Interviewer: The target is a bacterial diadenosine polyphosphate hydrolase: MNCPFCKINNVILETPLFKVIRDKYPVAPGHTLIIPKRHAVTYFDLTGEEVDELWTMVGEIKVGLDNEFEPDGYNVGFNVGETAGQTVMHCHIHIIPRYSGDMEDPRGGVRGVIPDKQKY

The starting binder is a nanobody: QVQLVESGGGSVQAGGSLRLSCAASGVTFGRLTTGWFRQAPGKQREFVAAILRRLILKYYADSVKGRFTITRDNAKNTMYLQMDSLKPEDTAVYYCNAKDDSGRRSRDEYWGQGTQVTVSS

Backbone model:
Amino acid sequence: MNCPFCKINNVILETPLFKVIRDKYPVAPGHTLIIPKRHAVTYFDLTGEEVDELWTMVGEIKVGLDNEFEPDGYNVGFNVGETAGQTVMHCHIHIIPRYSGDMEDPRGGVRGVIPDKQKY
Amino acid sequence: QVQLVESGGGSVQAGGSLRLSCAASGVTFGRLTTGWFRQAPGKQREFVAAILRRLILKYYADSVKGRFTITRDNAKNTMYLQMDSLKPEDTAVYYCNAKDDSGRRSRDEYWGQGTQVTVSS
């Protein structure tokens, strides 16, 4: 299968289970993807070991991003299935640094996956 | 009392190499996120490289990746920055940094005094 995430170049860092890259189409400076080396389709296909290492890596990458970009906040998440907007069928976790003023009213955060319902 | 002492700075022609060292006392580098920052005259201090605390991952700023290598010798409580293929834009004071980001209420952060690196064209 020709999976774009099974063959990754320009890796920021790497562990035995994961590769880390900048998103090719970043929404903000430092937008980062954590990608399992194994071709797992979704987050829910990860092993327990992969899940444990993933969340340790999220904390570690955040420290690196704090050092490099000094963002004011973060959104962290993943998409599962086409209905939720997954387009590459290889699990990838987004870490998106946020900066004061990068949108007019960021209240609601991840609720914005359905834009009309972001605010409540 | 915590001390971080940098050494190895100096002047070099473009394309050259330097190796910086940072020796620590009063703190154990192997338990901390440790790294290097730099500041050129008239600019804000910028990140260069770090060794992250939990998974011991090496993290580099884009501008130095592939040219600089960070290492740490925990037995000597000393961190290093090997700088190869140096460019005039690498000219700066380089600072050793260590921080305890273990999730405790107080965030202890330590800085060295800095060492000058000058790269002439």
């Amino acid at each position: 299968m020709n999976c774009p995430f099974c063959k990754i170049n320009n890796v920021i860092l790497e562990t035995p289970l994961f590769k880390v890259i900048r998103d090719k189409y970043p929404v903000a400076p430092g937008h980062t993807l954590i990608i399992p080396k194994r071709h797992a389709v979704t987050y829910f296909d990860l092993t327990g070991e992969e899940v444990d290492e993933l969340w340790t890596m999220v904390g570690e990458i955040k420290v690196g991003l704090d050092n490099e970009f000094e963002p004011d906040g973060y959104n962290v998440g993943f998409n599962v299935g086409e209905t939720a907007g997954q387009t590459v069928m290889h699990c990838h976790i987004h870490i998106i640094p946020r900066y004061s003023g990068d949108m007019e009213d960021p209240r609601g955060g991840v609720r914005g996956v359905i834009p009309d319902k972001q605010k409540y | 009392q915590v001390q971080l002492v940098e050494s190895g700075g100096g002047s070099v022609q473009a394309g050259g190499s330097l190796r910086l060292s940072c020796a620590a006392s009063g703190v154990t580098f192997g338990r901390l996120t440790t790294g290097w920052f730099r500041q050129a005259p008239g600019k804000q201090r910028e990140f260069v490289a770090a060794i992250l605390r939990r998974l011991i991952l090496k993290y580099y700023a884009d501008s130095v990746k592939g040219r600089f290598t960070i290492t740490r010798d925990n037995a000597k409580n000393t961190m290093y920055l090997q700088m190869d293929s140096l460019k005039p834009e690498d000219t700066a004071v380089y600072y050793c940094n260590a921080k305890d980001d273990s999730g405790r209420r107080s965030r202890d952060e330590y800085w060295g005094q800095g060492t000058q690196v000058t790269v002439s064209s």

Where do they meet?

Designer: Every structure and binding effect here is predicted, and none is measured. The site is a target helix running from T56 to F69, beside residues V11 to T15 and R22. The nanobody approaches mainly through its second binding loop, CDR2, with help from CDR3 and framework residues F37 and F47. Numbering runs sequentially along each chain and follows no antibody scheme.

Interviewer: Each trial alters the parent, meaning the best nanobody so far. What do L55G and L57F do in CDR2?

Designer: The variant is predicted to bind far worse. In the parent, L55 rests against target T56, M57 and E60, with a backbone hydrogen bond to E60, while L57 meets target L13 and T15. Glycine may remove packing and loosen the loop, but the variant has no reliable pose, and either substitution could be responsible.

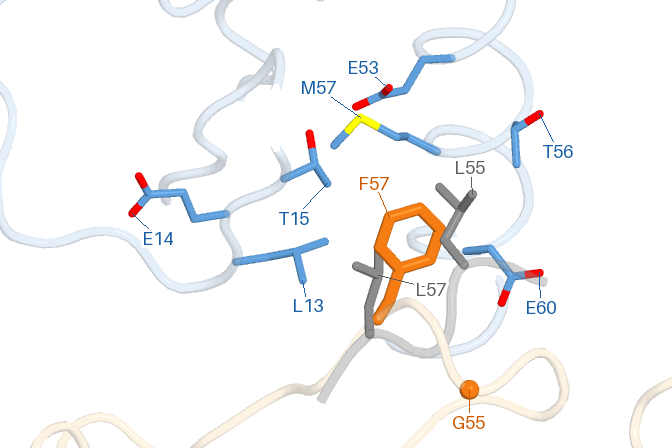
L55G and L57F near target L13, T15, T56, M57 and E60, with old side chains gray, new ones orange and target residues blue. Only one of the repeated predictions is pictured each time, with dashes for its possible hydrogen bonds; the text goes by what most predictions agree on, which may be fewer bonds.

Interviewer: What about A50Y with K58I, also in CDR2?

Designer: This pair is also predicted to bind far worse, so the starting design stays. A50 only grazes target N67, as K58 does target I12 and L13. Tyrosine might be too bulky here, though the variant's placement is too uncertain to show that.

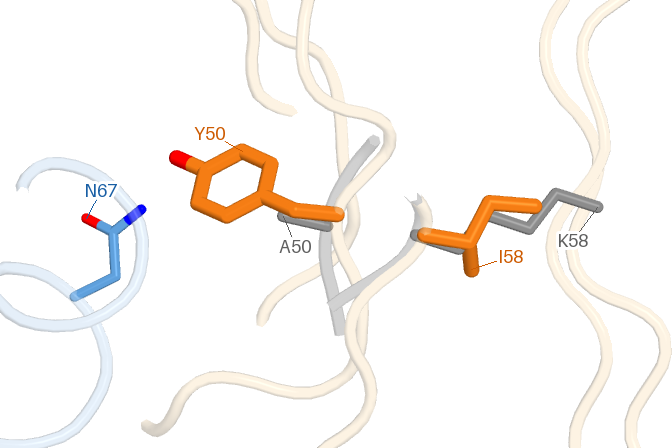
A50Y and K58I, shown with target N67.

Interviewer: And L32Y in CDR1 with A50L?

Designer: That design is predicted to bind better and becomes the parent. L50 packs against target N67, which alanine hardly reaches, although binder K99 loses its hydrogen bond to N67. Position 32 has no consistent target contact before or after. Leucine plausibly fills a gap, but its effect cannot be separated from that of Y32.

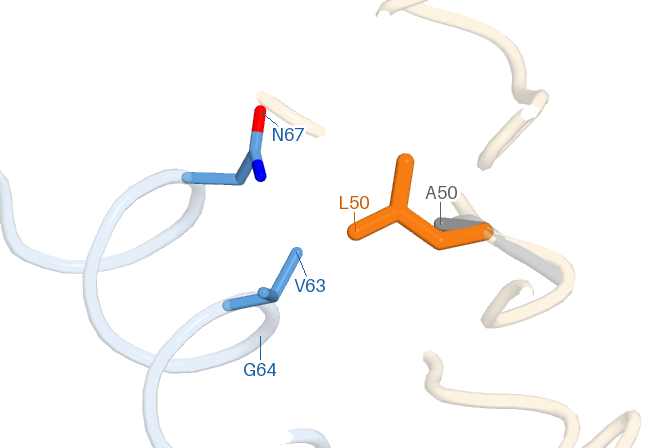
A50L beside target V63, G64 and N67.

Interviewer: How does L52R in CDR2 fare with D101V in CDR3?

Designer: It is predicted to bind far worse. The parent's L52 lies against target E60 and V63, and D101 touches V63 while sitting near the similarly charged E60. Adding a positive charge and removing a negative one might seem to suit that glutamate, yet no dependable pose emerges. Perhaps position 52 needs a nonpolar side chain, or D101 matters more than its contacts suggest.

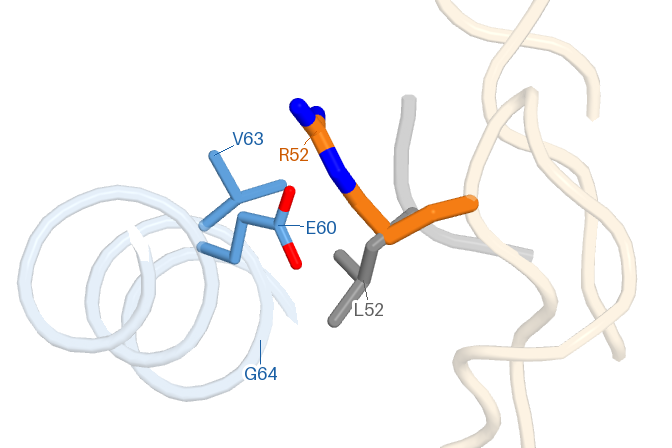
L52R beside target E60, V63 and G64.

Interviewer: What happens with Y32K and L50A?

Designer: The nanobody is predicted to bind worse, so Y32 and L50 stay. Alanine gives up most of the contact with target N67, and position 32 still has no steady partner. Binder K99 regains its hydrogen bond to N67, apparently without making up the difference. This fits a packing role for L50, though both positions again change together.

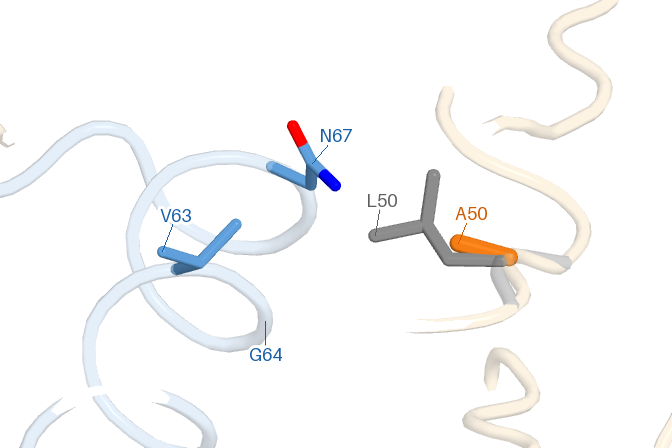
L50A near target V63, G64 and N67.

Interviewer: And Y59T alone, in CDR2?

Designer: It is predicted to bind far worse. Y59 packs against target L13, G64 and E68 and hydrogen bonds to R22 and E68, linking the target's strands and helix. The threonine variant cannot be placed reliably. It keeps a hydroxyl, but probably lacks the reach and broad surface of the ring.

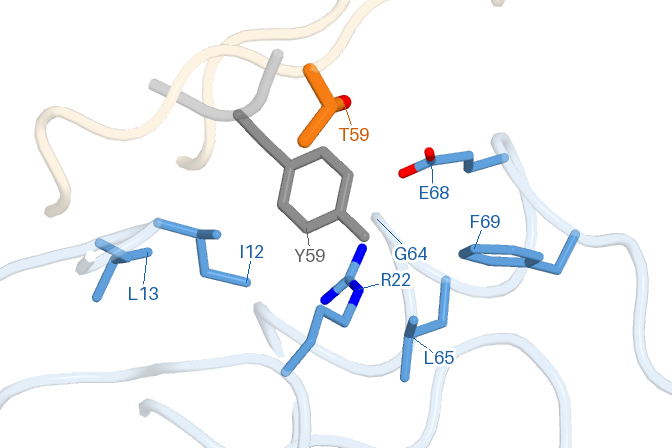
Y59T among target L13, R22, G64 and E68.

Interviewer: What comes of L52F with S102D in CDR3?

Designer: The result is predicted to bind better, and both substitutions carry forward. Where leucine meets target E60 and V63, F52 meets L13, E60 and G64. Glycine has no side chain, so G64 may leave room for a flat ring against the helix. D102 brushes target G59, E60 and V63, whereas serine has no stable contact. Backbone hydrogen bonds also appear between binder R53 and target E60, and between binder D62 and target E68. Either substitution, or both, could supply the gain.

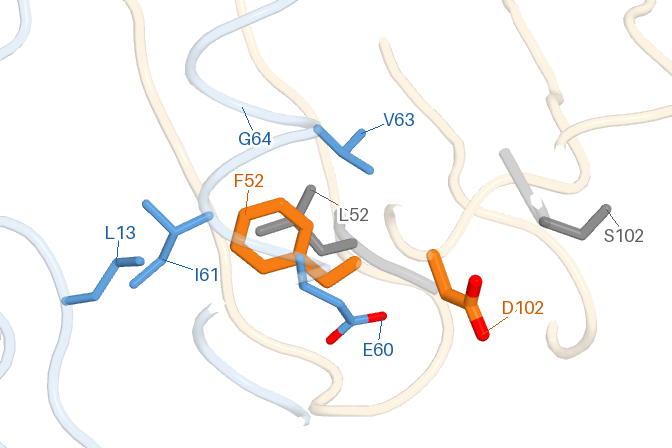
L52F and S102D near target L13, E60, V63 and G64.

Interviewer: What does D102N do?

Designer: With asparagine, the design is predicted to bind far worse. N102 still skims target E60 and V63 but no longer G59, and binder L57 shifts from target L13 to T15. These small changes do not explain so large a loss. Since the two side chains are similar in size, the negative charge may be what matters.

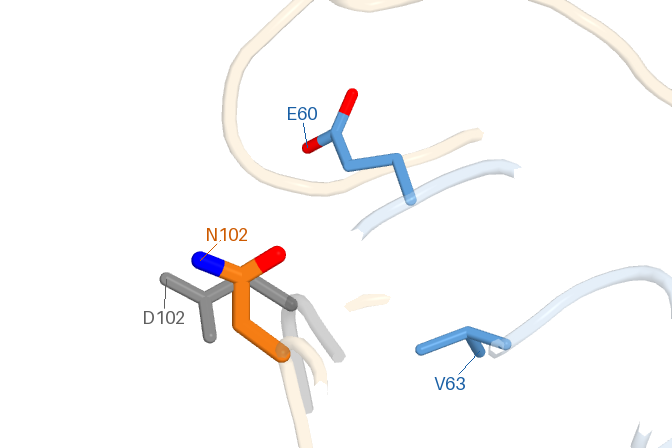
D102N beside target E60 and V63.

Interviewer: How about Y59I with D102T?

Designer: That combination is predicted to bind far worse, and its pose is unresolved. Isoleucine's side chain cannot form tyrosine's hydrogen bonds to target R22 and E68, and threonine removes the charge at binder position 102. Both losses could contribute.

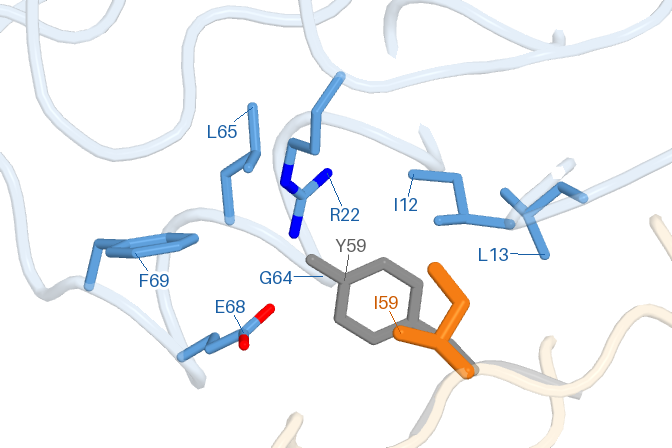
Y59I, laid onto the earlier design's pose, near target L13, R22, G64 and E68.

Interviewer: And R54H with L57Y, both in CDR2?

Designer: This variant is predicted to bind far worse. H54 keeps arginine's packing against target T56 and E60 and its backbone hydrogen bond to E60. Y57 extends beyond target L13 to E14 and T15. Meanwhile, binder L50 loses its packing with target N67, and binder Y59 with target L13. The added contacts may come at the expense of the fit elsewhere.

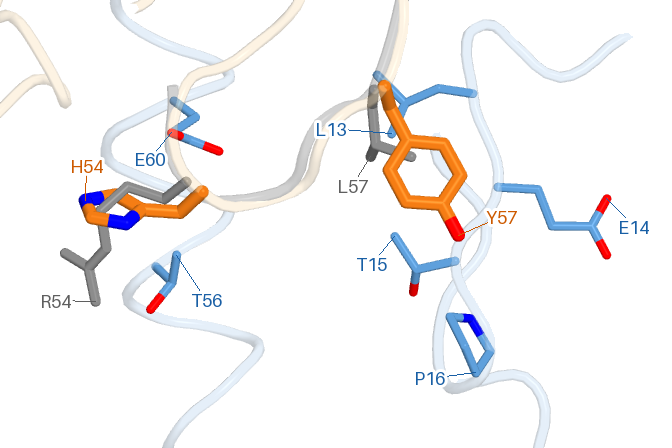
R54H and L57Y near target L13, E14, T15, T56 and E60.

Interviewer: What about Y59W with D102I?

Designer: The pair is predicted to bind far worse. W59 lies against target L13, I61, G64 and L65 and still hydrogen bonds to E68, but the bond to R22 disappears. I102 lacks even aspartate's light contacts. Target E60 also loses its backbone hydrogen bond with binder R53 and its packing with binder R54. A larger ring apparently does not compensate for these combined losses.

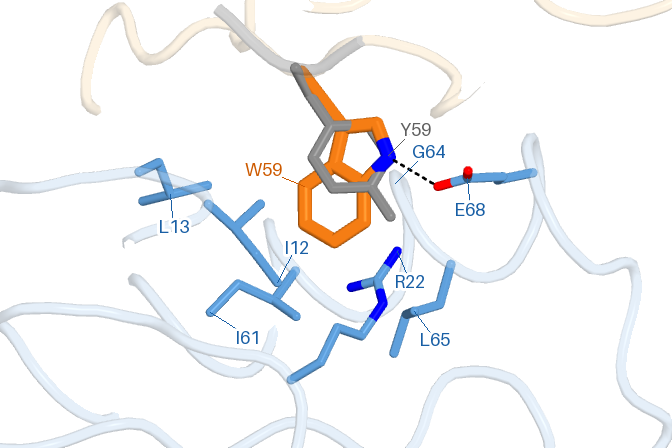
Y59W among target L13, R22, I61, G64, L65 and E68.

Interviewer: How does R53K in CDR2 turn out?

Designer: The lysine variant is predicted to bind better and becomes the parent. Both residues are positive, and both make a backbone hydrogen bond to target E60. The gain belongs to this substitution alone, but the contacts do not explain it.

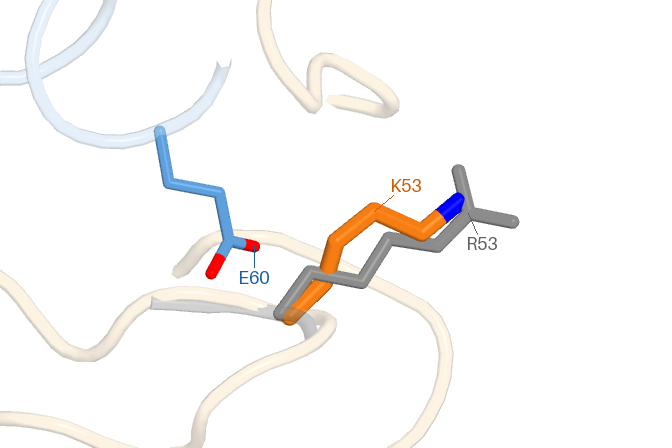
R53K beside target E60.

Interviewer: And Y59R with D102V?

Designer: That design is predicted to bind far worse, with no trustworthy placement. Arginine could in principle pair with target E68, but it would also approach the positive R22 and give up tyrosine's ring packing. The simultaneous loss of binder D102 prevents blaming arginine alone.

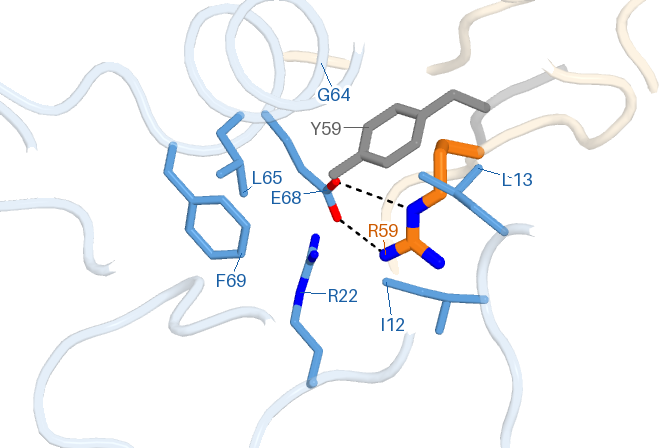
Y59R near target L13, R22, G64 and E68.

Interviewer: What follows from L50A with D102G?

Designer: The nanobody is predicted to bind far worse. Neither new residue holds a steady contact, so the packing against target N67 and the light touches around G59, E60 and V63 go. Binder F52 also loses packing with target L13, and binder Y59 with target E68. Binder L57 gains target T15 and binder K99 hydrogen bonds to N67, but these seem poor replacements.

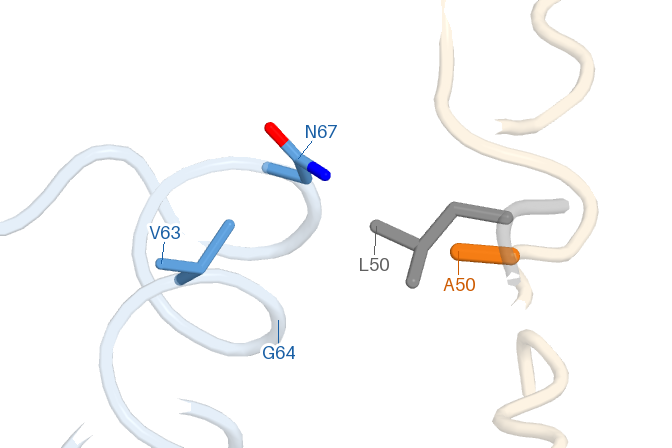
L50A alongside target V63, G64 and N67.

Interviewer: What about F52N with G103L in CDR3?

Designer: It is predicted to bind far worse and has no convincing pose. Asparagine removes the ring that covers target L13, E60 and G64. Binder G103 sits just within reach of target G59, K62 and V63, where leucine might crowd the helix or restrict the loop's shape.

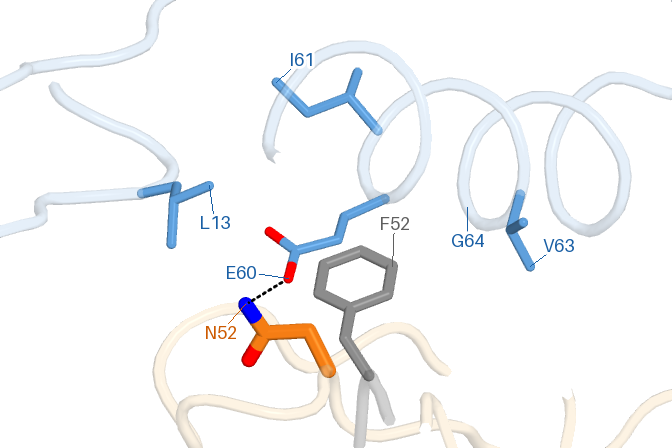
F52N near target L13, E60 and G64.

Interviewer: And L50N with D101W?

Designer: This pair is predicted to bind far worse. N50 replaces packing against target N67 with a hydrogen bond. W101 keeps contact with target V63, adds G59 and removes a negative charge near D66. Binder T33 also reaches V63, and binder D62 no longer sits close to the like charge of target E68. Much of that sounds helpful, but binder Y59 loses target G64. The lost packing may outweigh the gains, though the contacts do not settle it.

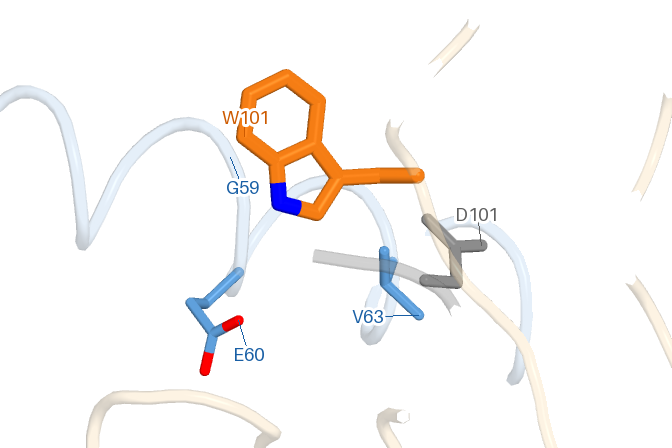
D101W beside target G59, E60 and V63.

Interviewer: How do R54K and Y59Q fare?

Designer: Together they give a design predicted to bind far worse, so the parent stays. K54 preserves arginine's contacts with target T56 and E60. Q59 still touches target G64 and hydrogen bonds to E68, but loses the packing against L13 and E68 and the bond to R22. That points toward the missing tyrosine without isolating it.

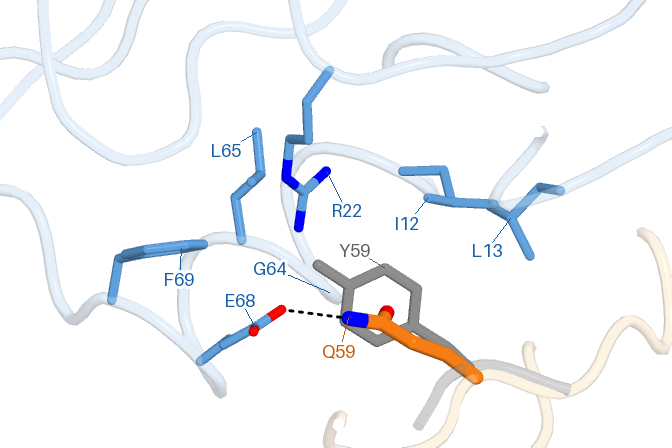
Y59Q among target L13, R22, G64 and E68.

Interviewer: Which design is best overall?

Designer: The one carrying L32Y, A50L, L52F, R53K and S102D. It is predicted to bind far better than the start, with a confidently modelled interface.

Its sequence is: QVQLVESGGGSVQAGGSLRLSCAASGVTFGRYTTGWFRQAPGKQREFVALIFKRLILKYYADSVKGRFTITRDNAKNTMYLQMDSLKPEDTAVYYCNAKDDDGRRSRDEYWGQGTQVTVSS

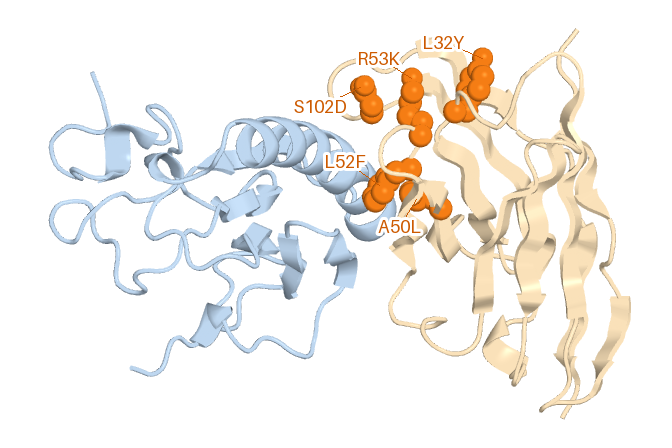
The final complex, with the target pale blue, the binder pale orange and side chains that differ from the start as orange spheres.

Interviewer: What does this target want from a binder?

Designer: The predictions favor aromatic rings that span target L13 and the helix at G64. Binder F52 supplies one, and Y59 supplies another while hydrogen bonding to target R22 and E68. They also favor a medium-sized nonpolar residue, leucine, at binder position 50, joining F37 and F47 around target N67.

Binder K53, R54 and L55 hold target E60 through backbone hydrogen bonds, with lysine preferred to arginine at 53. Binder L57 covers target L13, and binder D101 meets target V63. Aspartate is favored at binder position 102 despite its faint contacts.

The clearest things to avoid are shortening Y59 to threonine and neutralizing D102 to asparagine. Paired substitutions also argue, less directly, against other replacements of those residues, polar side chains at 52, larger rings at 57, and alanine, asparagine or tyrosine at 50. The predictions favor preserving the fit across strands and helix over adding contacts that disturb it.